Client: The target is N,N-dimethylformamidase beta subunit-like C-terminal domain-containing protein, from Pseudomonadota.

Target sequence: MWRRNGRPPQHLAGVGFSSQGRFFGSYYRRTPESYDERCAWMFEGITDDLIGDFGFSGGGAAGFELDRYDRYLGSPQNAVVVASSENHNDTFVLVPEEQLTHITNWPGVPNEELIRADMVYFDTPSGGAVFSTGSITFCGSLPHNNFDNNVSKLMKNIFDRFLDS

Starting binder: HDEEEEEEEEEEELIKLYIKSLLKFAEQSKGKKGKIKFSIESISDDDDDDGEEEILFLKIKNKAVALNVYASHN

Computed backbone of the complex, before any changes:
Amino acid sequence: MWRRNGRPPQHLAGVGFSSQGRFFGSYYRRTPESYDERCAWMFEGITDDLIGDFGFSGGGAAGFELDRYDRYLGSPQNAVVVASSENHNDTFVLVPEEQLTHITNWPGVPNEELIRADMVYFDTPSGGAVFSTGSITFCGSLPHNNFDNNVSKLMKNIFDRFLDS
Amino acid sequence: HDEEEEEEEEEEELIKLYIKSLLKFAEQSKGKKGKIKFSIESISDDDDDDGEEEILFLKIKNKAVALNVYASHN
Repeated sequence: MWRRNGRPPQHLAGVGFSSQGRFFGSYYRRTPESYDERCAWMFEGITDDLIGDFGFSGGGAAGFELDRYDRYLGSPQNAVVVASSENHNDTFVLVPEEQLTHITNWPGVPNEELIRADMVYFDTPSGGAVFSTGSITFCGSLPHNNFDNNVSKLMKNIFDRFLDS
Repeated sequence: HDEEEEEEEEEEELIKLYIKSLLKFAEQSKGKKGKIKFSIESISDDDDDDGEEEILFLKIKNKAVALNVYASHN
């Protein structure tokens, strides 16, 4: 269903490319929803509220191209945003298509609130699930400290859960 | 060659480094490596081919980890 119809990326992955910037990435901050029993398993063994404030992309796991949850563009209503990036430098801007959408769908919302990467989790109708990182820059944080870090721990928790399910 | 070509080469090298890091991470799950399948989906966001996104899915059974590995514009 979600793959075969060429649906927008927000429908397929829960997030879609909405802003971009230069090399220096930023960190994700956990949302309150990430502490719910439904999502807390992802963060087992992680005591930090900030995820990925390290890595070879200028010290952040969210950068370059940022993918955002957006209900108006088809993101699943049952998706949970478990972390969102913040504090991006002034090289990050909304992509041209998003700037028009922003005026229409998010009137009065400052750009910096829309310049973010969202980590989302959602169940699919077929009984599966998707976890989206929100940025490929996430991969640049994995090797930090010989893979002993909260980005690698999060990913391991998700892999282990998906393999056990 | 010009600056545009050099910038494109730098972006390609960065994406390769990201993917290499992901593959190194997967190697730590030695007994799990063969259970993770990689799939790429290309998505066009309009009819004029100006905006394309490629999403990498790391599939584990009927579940997946997703990340956008490429977006292009004219």

Consultant: All structures and binding outcomes here are computed predictions, not experimental measurements.

Client: The first trial edits the binder with K35→R and A64→N. What happens?

Consultant: Loop residue K35 touches target L163, while A64, in strand 3, pairs its backbone with target A129 and F131. The variant ranks far worse. R35 keeps its partner, but N64 loses the F131 bond and the binder shifts, so disturbed strand pairing may be responsible.

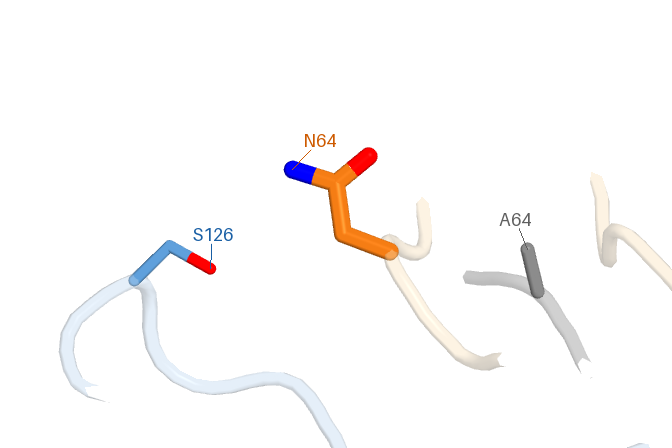
A64→N near target S126, with the old binder overlaid on the new pose (old side chain gray, new orange, target blue). Throughout, dashed lines are the polar contacts of just the one model drawn; only those that persist from model to model count as bonds in the text.

Client: What about I15→V, F57→Y, A64→K and N68→S?

Consultant: Besides the A64 pairing, I15 grazes target I136, F57 meets target L12, and N68 meets target D67. The ranking is about level. V15 and Y57 lack steady contacts, and S68 meets target I136. K64 preserves the pairing, plausibly because backbone bonds can accommodate different side chains.

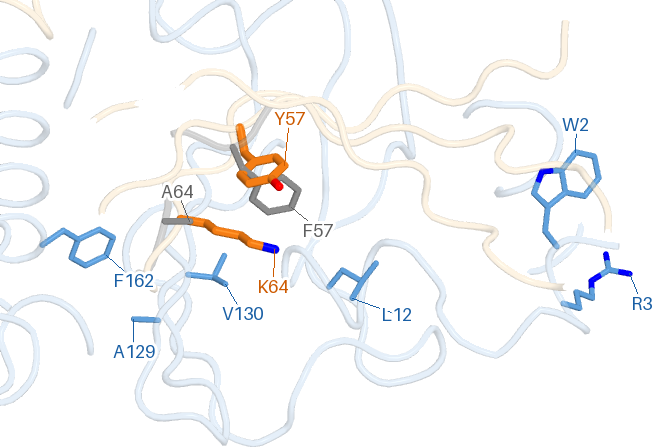
A64→K and F57→Y, with target L12, A129, V130 and F162.

Client: And F25→Y with L67→F?

Consultant: F25, on the binder's helix, nestles among target L142, F147, S152, M155, K156 and F159; L67, in strand 3, touches target T133. This comes out behind in the prediction. Y25 adds hydrogen bonds to the target backbone, and F67 reaches target I136 and C139. A hydroxyl may suit that largely hydrophobic pocket poorly, though either edit could be responsible.

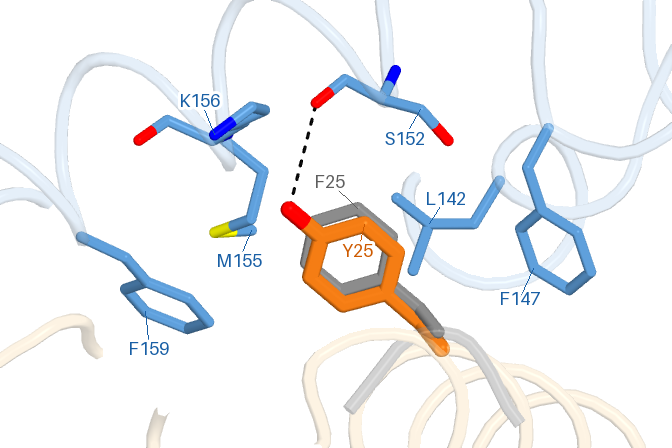
F25→Y among target L142, F147, S152, M155, K156 and F159.

Client: How do F25→L, I60→V, L67→F and N68→P fare?

Consultant: Alongside the contacts already described, I60 in strand 2 rests against target F159, F162 and L163. The variant is inferior by the score. L25 loses target L142 and F147, and V60 loses F159. Those losses may outweigh wider contacts from F67 and P68.

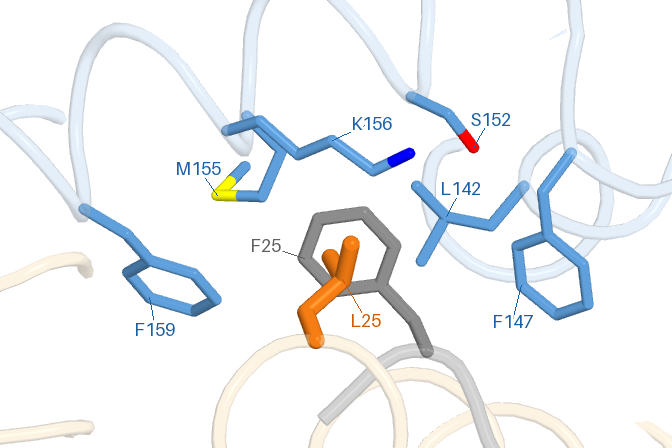
F25→L with target L142, F147, M155 and F159.

Client: What do F25→N and N62→D do?

Consultant: F25 fills its pocket, and loop residue N62 hydrogen-bonds to the backbone of target G127. The pair ranks far worse. D62 bonds to target A129, but N25 has no lasting contact and the binder moves. A small polar amide probably cannot replace a buried ring.

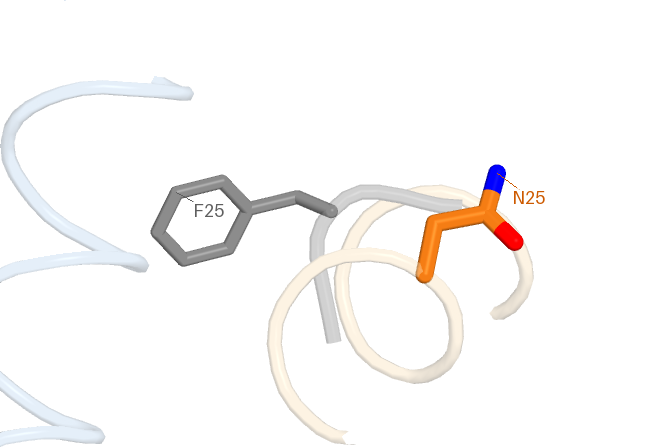
F25→N, with the old binder overlaid on the new pose and no target residue close enough to draw.

Client: And K24→Y, F25→Y, E41→D and L58→Q?

Consultant: Beside F25, K24 touches target F147; L58 in strand 2 meets target F159, and E41 has no steady partner. This ranks worse. In a shifted pose, Y24 keeps F147, Y25 loses target L142 and F147, and Q58 disengages. Added polarity around F159 may be the cost.

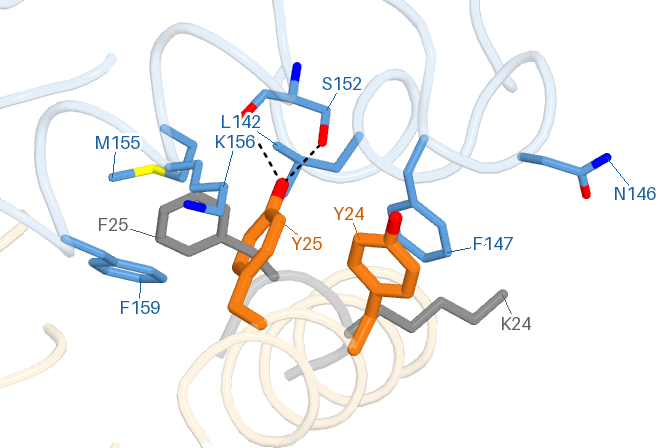
F25→Y and K24→Y near target L142, F147 and F159, with the old binder overlaid on the new pose.

Client: What about F25→L with E41→L?

Consultant: Of these, only F25 steadily engages the target. The variant comes out behind in the prediction. L41 merely brushes target L12, while L25 retains most of the pocket but misses target L142, suggesting that leucine fills it less well.

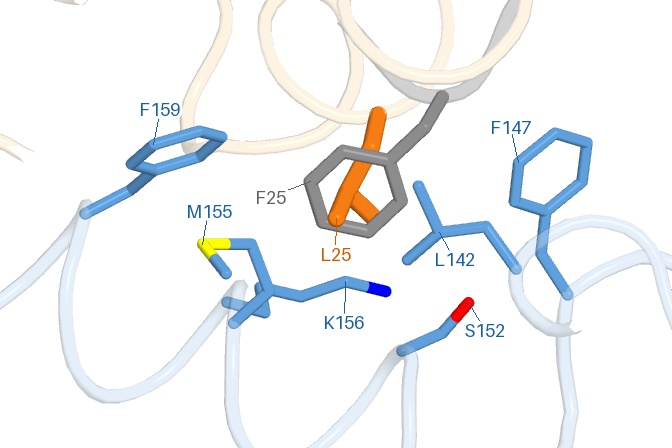
F25→L among target L142, F147, S152 and F159.

Client: How about F25→W, I43→V, K61→P and A64→V?

Consultant: Beyond the pocket and strand pairing, I43 in strand 1 touches target P9 and L12, and loop residue K61 bonds to the backbone of target L163 and S165. The result is roughly a tie. V43 and P61 lose those contacts, but V64 stays paired and W25 reaches the whole pocket, which apparently accepts a larger aromatic.

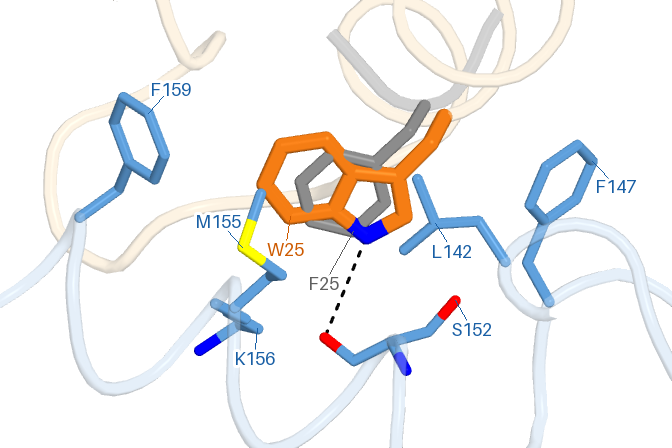
F25→W with target L142, F147, M155 and F159.

Client: And F25→H with E53→D?

Consultant: F25 occupies the pocket; E53, in strand 2, touches target P9 and F17 and bonds to the latter's backbone. This is far inferior by the score. The binder shifts, H25 only grazes target K156, and D53 lies near target E65 and D67. Lost burial and repulsion between acids may both contribute.

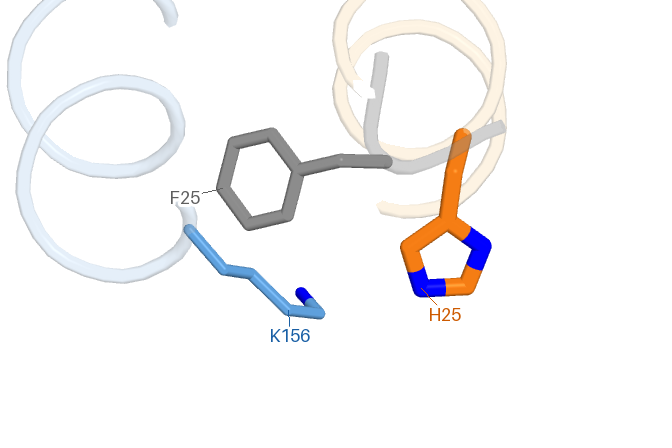
F25→H near target K156, with the old binder overlaid on the new pose.

Client: What happens with S29→F and N68→P?

Consultant: Helix residue S29 has no steady contact, and N68 touches only target D67. The pair comes out ahead in the prediction, replacing the start as the best design so far. F29 covers target K156, F159 and L163. P68 lies against target D67, G134 and S135 and forms a backbone bond with I136. Extra hydrophobic burial and a stiffer strand could both help, but neither edit is tested alone.

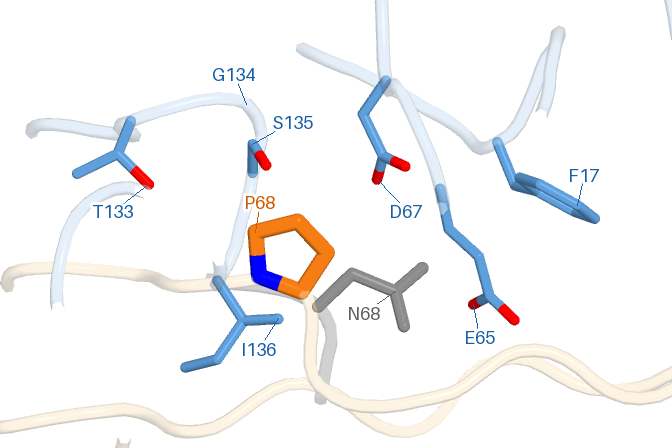
N68→P with target D67, G134, S135 and I136.

Client: From there, what about K32→R, D46→E, L58→V and K63→F?

Consultant: In the loops, K32 touches target L163 and D46 has no steady partner. L58 meets target F159, and K63 in strand 3 meets target G128, A129 and F162. This ranks better, so all four edits join the best design so far. R32 forms salt bridges with target D160 and D164, E46 reaches target G6, V58 keeps F159, and F63 adds target S165. Charge pairing and a ring beside F162 are plausible contributors.

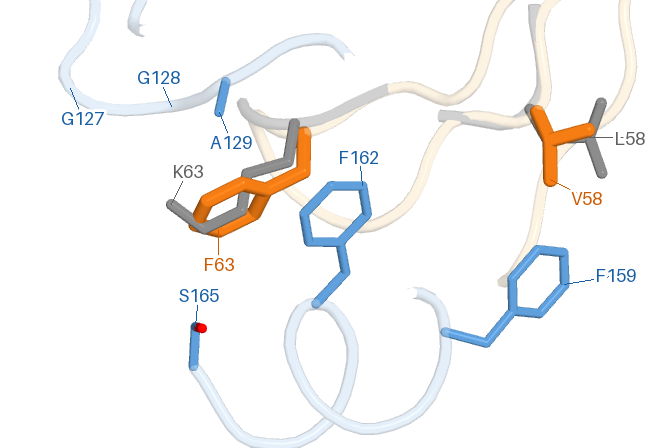
K63→F and L58→V, with target G128, A129, F159 and F162.

Client: And Y18→N with D47→S?

Consultant: Helix residue Y18 contacts target F56, I136, C139 and G140 and hydrogen-bonds to S57 and T137; loop residue D47 is unengaged. The ranking hardly moves, and neither edit is kept. S47 stays unengaged, while N18 retains much of the patch and bonds to target S57 and G140, perhaps compensating for the missing ring.

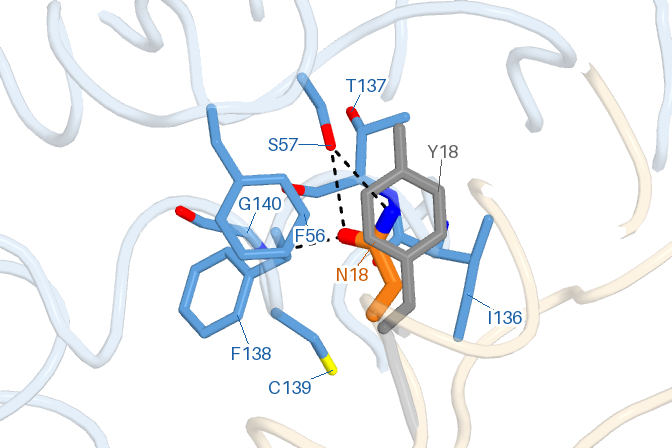
Y18→N with target F56, S57, I136 and G140.

Client: How do Y18→R, F25→H, I43→P and H73→Q fare?

Consultant: Y18, F25 and I43 hold their earlier contacts, and loop residue H73 touches target F17 and bonds to E97. The variant is inferior by the score. H25 stays in the pocket, but R18 loses target I136, C139 and G140, P43 loses target L12, and Q73 detaches. Reduced nonpolar contact may explain it.

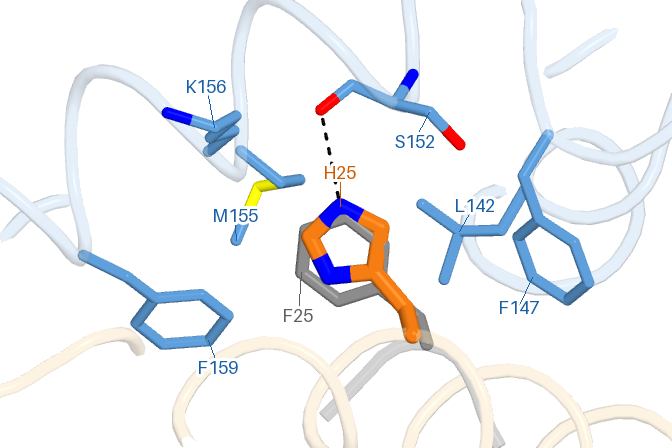
F25→H among target L142, F147, S152 and F159.

Client: What about E53→S, A64→V, P68→M and H73→F?

Consultant: E53 and H73 both touch target F17, while A64 and P68 make their backbone bonds. This ranks worse. V64 stays paired, but S53 and F73 lose F17, and M68 touches target I136 without proline's backbone bond. Binder L67 takes over that bond, so the losses around F17 may matter more.

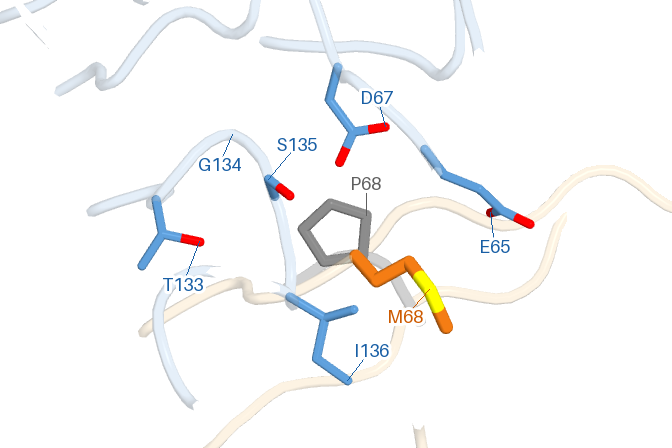
P68→M with target E65, D67 and I136.

Client: And L22→N, Q28→K, V58→S and P68→G?

Consultant: On the helix, L22 touches target C139 and L142, and Q28 grazes target K156. V58 meets target F159, and P68 bonds to target I136. This comes out far behind in the prediction. No reliable binding arrangement emerges, so contacts cannot explain it; lost hydrophobic side chains and glycine's flexibility are only possibilities.

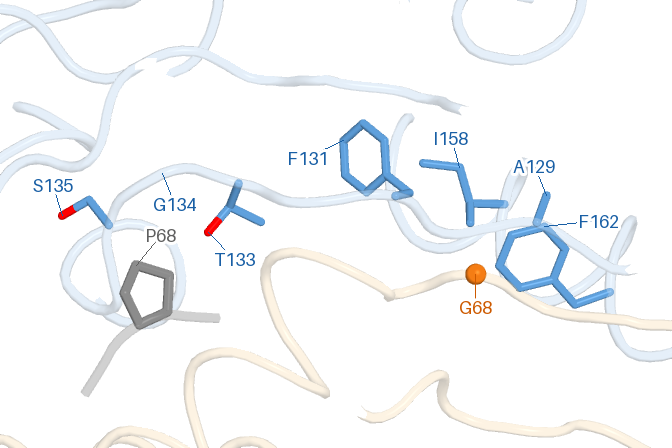
P68→G overlaid on the earlier design's pose, with target F131, T133, G134 and S135.

Client: What do Y18→W, F25→Y, V58→I and L67→K do?

Consultant: Y18 and F25 occupy their usual sites, V58 meets target F159, and L67 touches target T133 and I136. The variant ranks far worse. W18 and Y25 keep most contacts, but the pose changes, I58 disengages, and K67 pairs with target A129. That suggests strand 3 slips out of register, perhaps to avoid burying a charge.

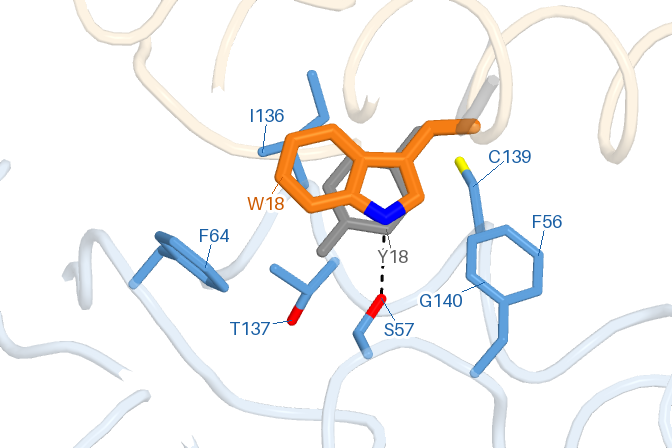
Y18→W near target F56, S57, F64 and I136, with the old binder overlaid on the new pose.

Client: How about I36→D, S44→T, L67→F and H73→Y?

Consultant: In the loops, I36 touches target F159 and L163, S44 grazes target R7, and H73 meets target F17 and E97. L67 lies against target T133 and I136. This is inferior by the score. F67 and Y73 broaden their contacts, but D36 and T44 have no steady ones. An acid probably suits the F159 patch poorly, although every trial containing L67→F also falls behind.

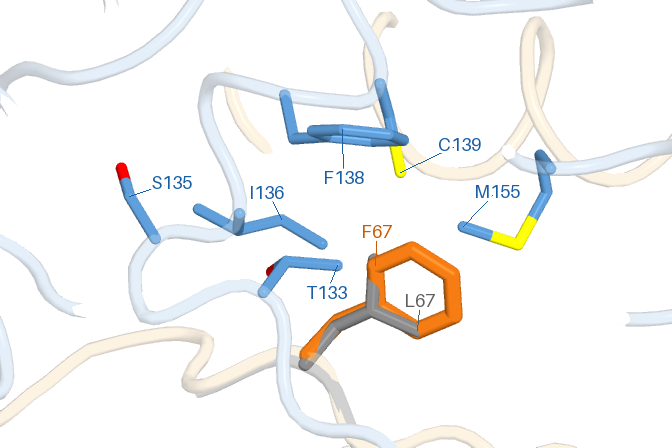
L67→F with target T133, I136, F138, C139 and M155.

Client: Which design is best overall?

Consultant: The one carrying S29→F, K32→R, D46→E, L58→V, K63→F and N68→P. It ranks far better than the start, with a confidently predicted interface.

Final binder: HDEEEEEEEEEEELIKLYIKSLLKFAEQFKGRKGKIKFSIESISDEDDDDGEEEILFVKIKNFAVALPVYASHN

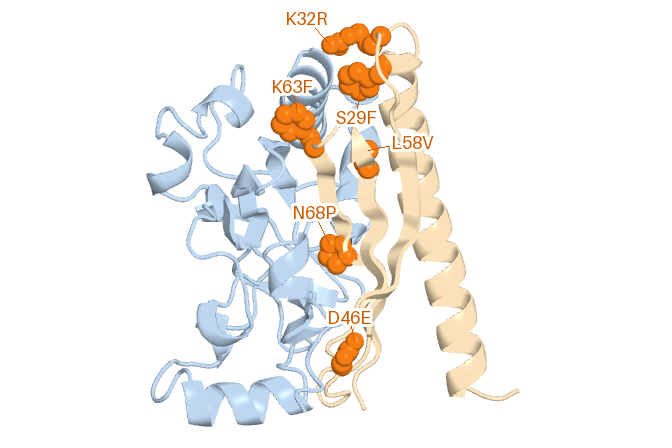
The final complex, with the target pale blue, the binder pale orange and changed side chains as orange spheres.

Client: What does this target want from a binder?

Consultant: The predictions favor hydrophobic cover for target L142, M155, F159, F162 and L163. On the binder, that means phenylalanine at 25, 29 and 63, with aliphatic residues at 22, 36, 58, 60 and 65; tryptophan appears tolerable at 25. They also favor backbone pairing through binder 64 and 66, proline at 68, and arginine at 32 facing target D160 and D164. Binder 18 accepts tyrosine or asparagine, combining hydrogen bonds with close packing, while E53 and H73 cover target F17.

Because the edits come in groups, individual lessons remain inferences. Still, the predictions argue against smaller or more polar residues at binder 25, polar replacements at 22, 36 and 58, shortening E53, phenylalanine or lysine at 67, and edits that pull strand 3 out of its pairing.